The target is the bacterial Ycf40 protein.

Target sequence: MVETVRVNGEERTFAPGTTVSAMLAQLALEPRLLVIERNGDILHRQDWEQTTVAPGDRFEIVTVVGGG

Starting nanobody (VHH), numbered sequentially along the chain: DVQLVESGGGLVQPGGSLRLSCAASGFTSSIKLMGWFRQAPGKEREFIGAINTDDGTLYYAISERGRFTISRDNSKNTLYLQMNSLRPEDTAVYYCAATARSSRPGFGVKSFDYWGQGTLVTVSS

Predicted complex (target, then binder):
């Protein structure tokens, strides 16, 4: 069984119960300096370890550079 | 109101570079975020990156990772996208977008109020 989601316009699959933090690790993404939008809303960093991906989720993952 | 006009698209060989421009006009002082999207044939419009016009903070989609650079000139009414190491999968219509809404989060299509007409980039040998 897998959860199908979209990440920056591409379909990705994850095991049920995968957290956003685990998704980042599976995508080989350094969590420092990332901003994540889930389904049109910013998903705050303190929620990444407690938020599980769900079927049909749409993520926009963005790197912040400069200005800080 | 704000109008955006893209330019600089064209045909380029794989491995090449291209610089796109977006000229903003009208009530440009209201713009809080300017950015670039692209739409390849058969695909959804995809966020590339953006710049916060107040503090210059740059945002890039993770899929781009280092080949594309966003900048804005000193006049603050022209946005650039420098594209390097171009590949055939970069073929798309590139759109400039802007929003005046500081209270709306996100980098999706719905977060941007103003759009240009698009400029076509074709990467092919």

Nothing here was measured: all structures and effects on binding are computed predictions.

## Trial 1: T57S+L58V+G106Y

In the binder's CDR2, T57 grazes target V64 through G67, and L58 rests against target V65, sharing a backbone hydrogen bond with it. G106 in CDR3 brushes target E37 and I42. The variant scores below the starting design, which remains the reference for comparison. Y106 gains a backbone hydrogen bond to target E37 and contact with E37 and G40, but V58 keeps only its backbone bond and S57 loses touch with target V64. Weaker CDR2 packing may be responsible, though no edit is isolated.

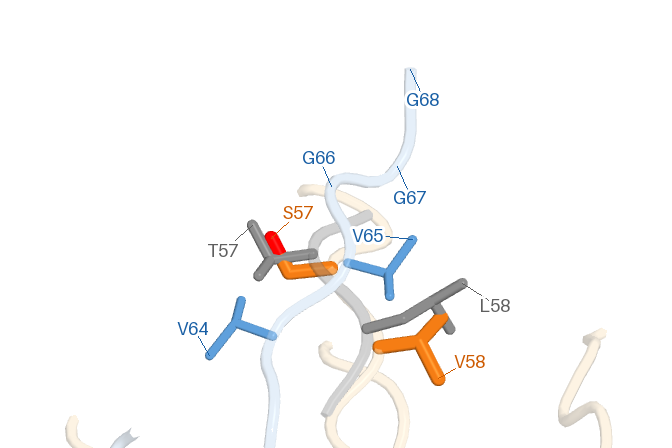
L58V and T57S beside target V64 to G68, with old side chains gray, new ones orange and target residues blue. Only one of the repeated predictions is pictured each time, with dashes for its possible hydrogen bonds; the text goes by what most predictions agree on, which may be fewer bonds.

## Trial 2: F107M

F107 in CDR3 lies against target V62, and its backbone hydrogen-bonds to target E37. With methionine, computed binding goes down. M107 keeps both interactions and reaches target V35 and E60, while binder I62 gains contact with target V62. A flexible chain may fill this site less well than a rigid ring, despite touching more neighbors.

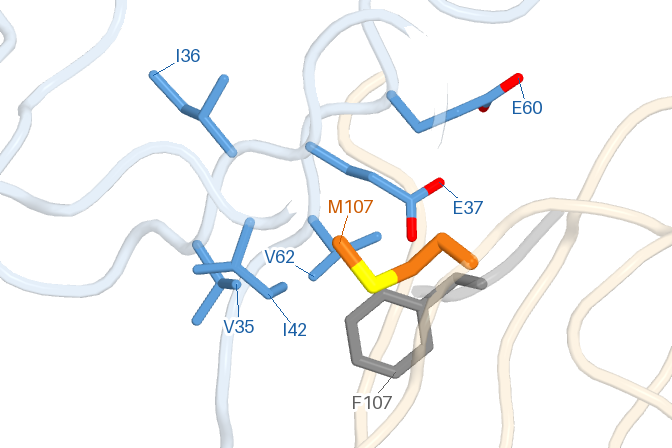
F107M among target V35, E37, E60 and V62.

## Trial 3: F107R

Arginine replaces the same binder ring next to target V62. The predicted effect is strongly negative, and the nanobody can no longer be placed reliably. Burying a charge against valine probably costs more than the nearby target acid E37 can repay.

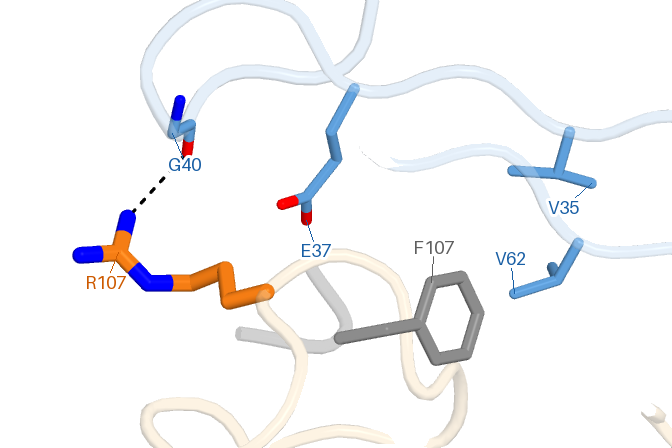
F107R with target V35, E37, G40 and V62.

## Trial 4: S111A

This edit removes the hydroxyl of CDR3 residue S111, which has only marginal contact with target E37. The variant scores about level with the reference and is not kept. A111 has no persistent target contact, suggesting that the hydroxyl contributes little in this design.

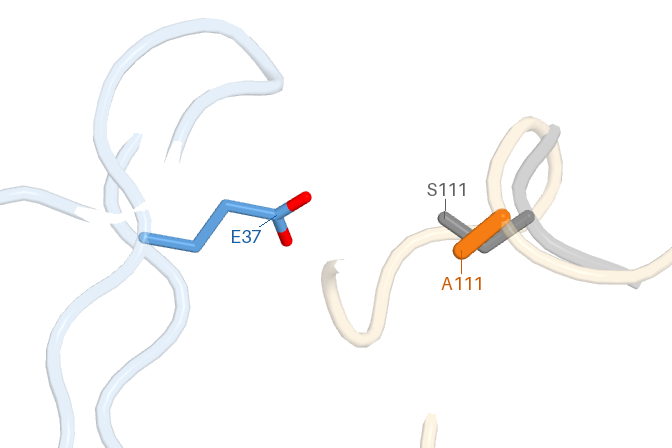
S111A near target E37.

## Trial 5: F107T

A small, branched side chain replaces binder F107, which contacts target V62 and E37. The modelled interface deteriorates sharply, leaving no dependable binding arrangement. Threonine is probably too short and polar to cover the hydrophobic surface under the ring.

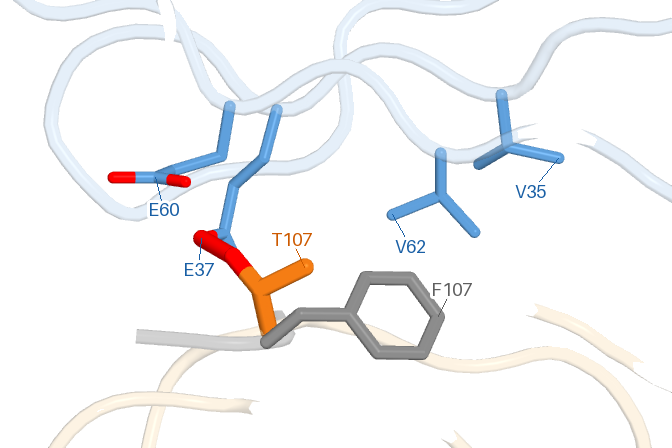
F107T with target V35, E37, E60 and V62.

## Trial 6: G108A

G108 in CDR3, which lightly touches target E37, gains a methyl group. Computed binding is essentially unchanged, and glycine stays. A108 still only grazes E37, while binder I62 picks up target N8. There seems to be room for a small side chain, but a methyl offers a carboxylate little.

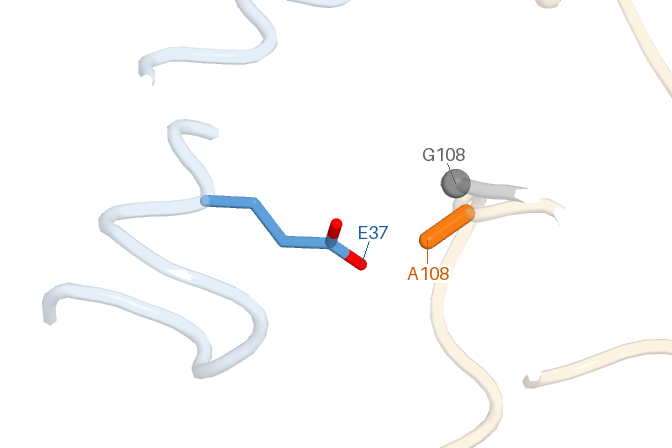
G108A beside target E37.

## Trial 7: T99L

Leucine replaces T99, a CDR3 residue without stable target contact. The edit is computed to be highly favorable, and the variant becomes the reference. L99 makes no lasting target contact either, but binder R104 gains a salt bridge with target D41, and binder I62 settles against target V62. Leucine may act indirectly by shaping CDR3, although the contacts do not establish how.

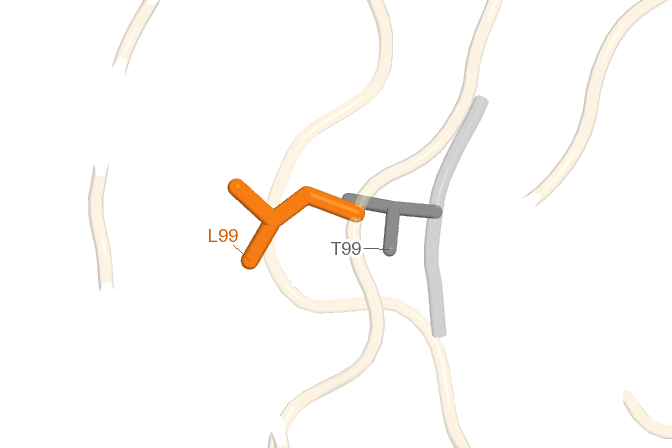
T99L, with no target residue close enough to be drawn.

## Trial 8: L58D

Aspartate replaces L58 in CDR2, whose backbone pairs with that of target V65. The variant scores below the reference. D58 retains the hydrogen bond and lies against V65, so lost contacts do not explain the result. A likely cost is the partial removal of water from a charge beside a nonpolar side chain.

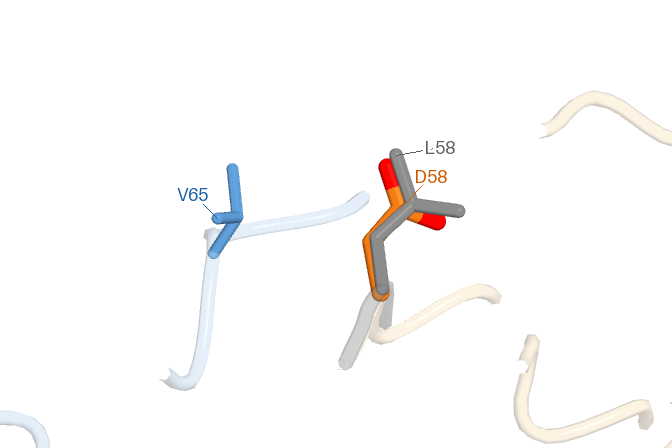
L58D next to target V65.

## Trial 9: G108S

In the current reference, binder G108 hydrogen-bonds to target E37 through its backbone. With serine, the modelled interface improves, and the edit is carried forward. S108 keeps the backbone bond and adds one from its side chain to E37. Since alanine made no difference in an earlier background, the hydroxyl is the likely source of the gain.

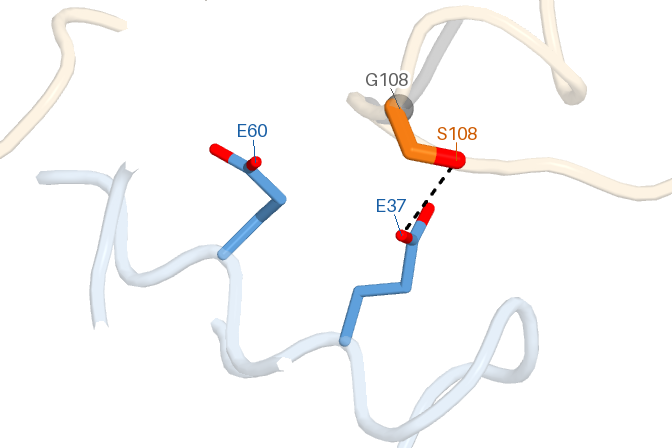
G108S with target E37 and E60.

## Trial 10: V109P

Proline replaces V109, which sits in CDR3 with no consistent target partner. The predicted effect is neutral, and the reference stands. P109 also has no such partner, and the loop apparently tolerates a more constrained backbone here without benefiting from it.

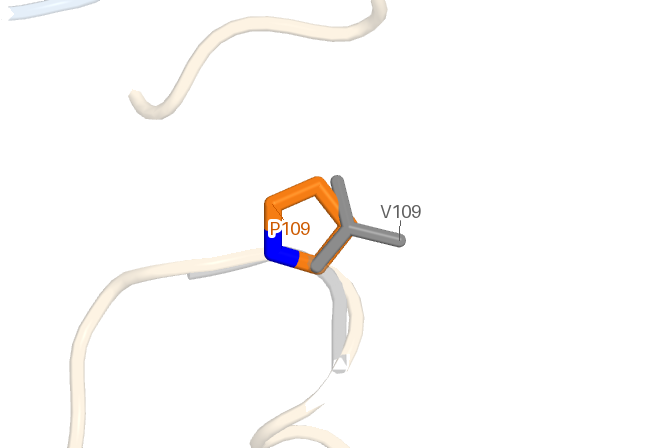
V109P, with no target residue within drawing range.

## Trial 11: T53A+L99N+S111N

Neither T53 in CDR2 nor L99 in CDR3 has a stable target contact, while binder S111 now hydrogen-bonds to target E37. The combination is computed to be unfavorable. N111 still bonds to E37, but binder R104 loses its salt bridge with target D41, and binder P105 loses contact with target I42. That bridge appeared with L99, which makes L99N a plausible cause, although the edits cannot be separated.

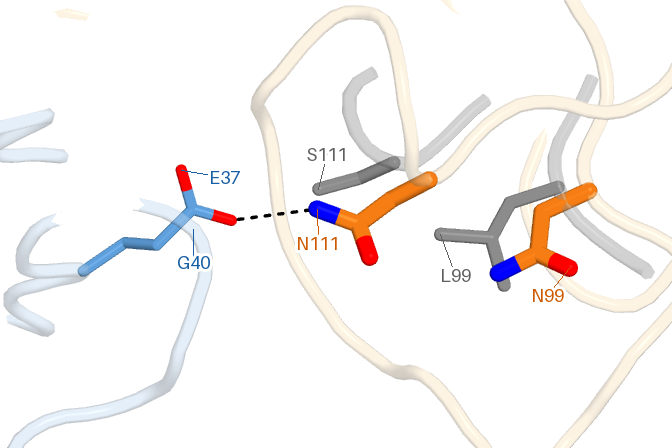
S111N and L99N, shown with target E37 and G40.

## Trial 12: F107T

The edit recurs in a reference where binder F107 contacts target V35, I42 and V62 and keeps its backbone bond to E37. Computed binding goes down steeply, again without a reliable placement of the binder. T99L and G108S evidently cannot compensate for losing the ring.

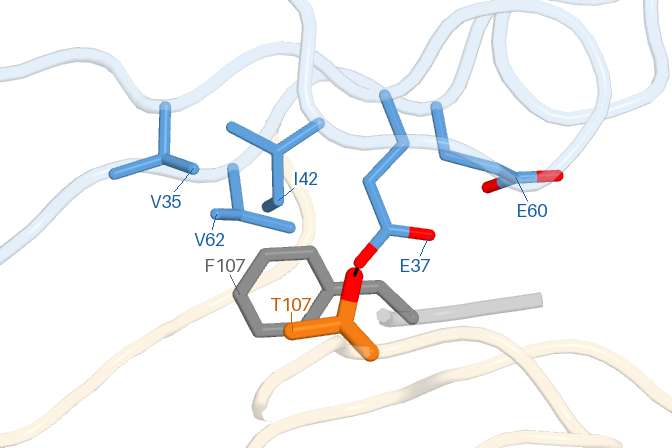
F107T among target V35, E37, I42, E60 and V62.

## Trial 13: G56K+P105L+F112Y

G56 in CDR2 skims target G67. In CDR3, P105 rests on target I42, and F112 has no persistent target contact. The variant scores above the reference and replaces it. K56 now lies against target G67, L105 maintains the I42 contact, and Y112 remains without a partner. Closer contact near the target's C-terminus or a better hydrophobic fit at I42 could contribute, but the gain belongs to the set.

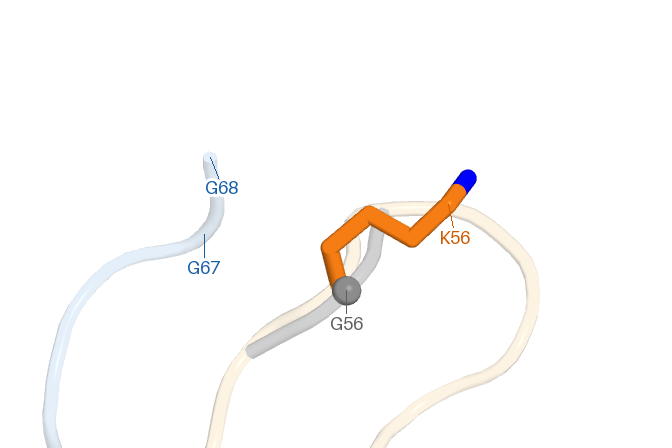
G56K beside target G67 and G68.

## Trial 14: Y59L

Leucine replaces Y59 of CDR2, which spans target V62 and V64. The predicted effect is large and negative. L59 reaches only V64. In CDR3, L105 loses target I42 and S108 loses its hydrogen bond to target E37, although F107 gains packing against E37. The broad tyrosine ring may both cover the valines and help seat the rest of the binder.

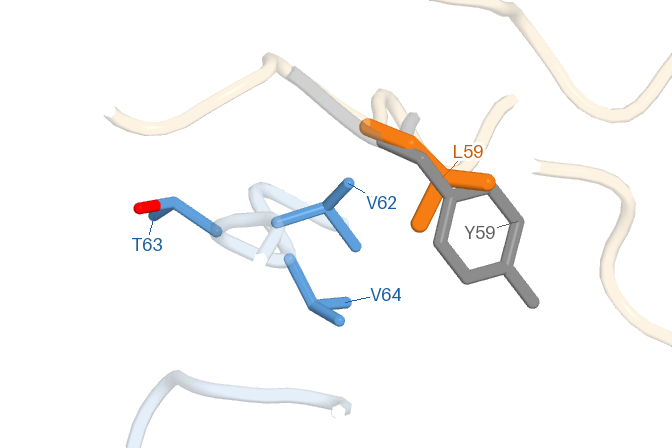
Y59L against target V62, T63 and V64.

## Trial 15: Y59F+L105G+F107W

Binder Y59 covers target V62 and V64, binder L105 meets target I42, and binder F107 contacts target V35, V62 and E37. The modelled interface deteriorates severely, and no trustworthy complex emerges. The missing hydroxyl at 59, the lost side chain at 105 and the larger ring at 107 are all possible causes. Keeping 59 and 107 aromatic is not sufficient in this combination.

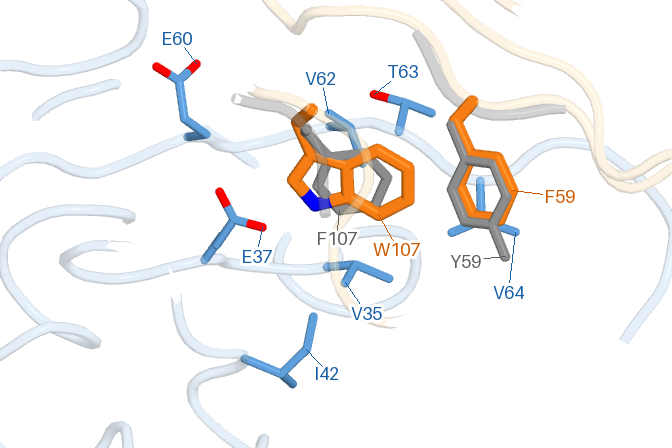
F107W and Y59F with target V35, E37, I42, V62 and V64.

## Trial 16: S108M

Methionine replaces binder S108, whose side chain hydrogen-bonds to target E37. The edit is computed to be unfavorable and is dropped. M108 bonds to E37 through its backbone and touches target E37, N39, R58 and E60, while binder F47 and F107 also reach E60. Nonpolar bulk among these polar and charged residues probably cannot make up for the hydroxyl's bond.

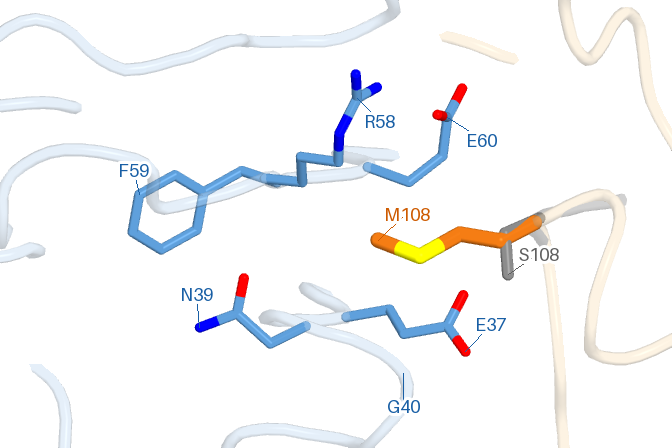
S108M among target E37, N39, R58 and E60.

## Final design and what the target wants

The best design carries G56K+T99L+P105L+G108S+F112Y and scores far above the start, with a confidently predicted interface.

Final sequence: DVQLVESGGGLVQPGGSLRLSCAASGFTSSIKLMGWFRQAPGKEREFIGAINTDDKTLYYAISERGRFTISRDNSKNTLYLQMNSLRPEDTAVYYCAALARSSRLGFSVKSYDYWGQGTLVTVSS

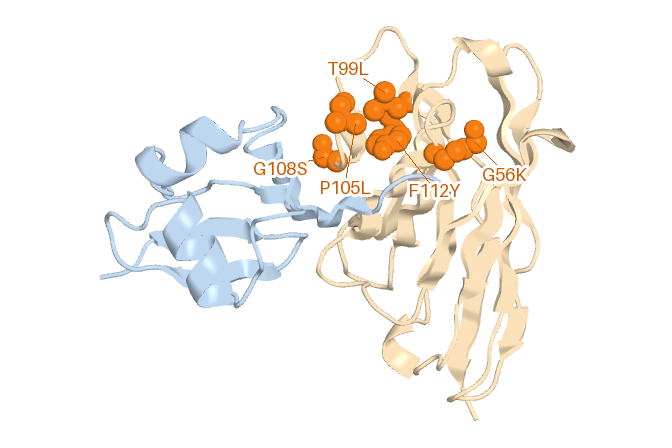
The final complex, with the target pale blue, the binder pale orange and side chains that differ from the start as orange spheres.

The predictions favor a binder that pairs with the target strand from I61 to V65 and covers its hydrophobic side chains. Binder L58, Y60 and I62 form backbone hydrogen bonds with target V65, T63 and I61, respectively. Framework F47 lies on target V62, and framework E44 forms salt bridges with target R6 and R58. Of these binder positions, only 58 was varied, and leucine is preferred there to aspartate.

The largest predicted losses involve binder Y59, over target V62 and V64, and binder F107, over target V35 and V62, so both rings are best retained. Around them, the predictions favor a small hydrogen-bond donor at 108 for target E37, and leucine at 99, which accompanies the salt bridge from binder R104 to target D41. Binder K56, L105 and Y112 are supported only as a group, with L105 keeping a nonpolar contact on target I42.

The models disfavor charged side chains against the target's valines, nonaromatic replacements at 59 or 107, and methionine's bulk at 108. Touching more target residues does not by itself raise predicted binding, as methionine shows at both 107 and 108.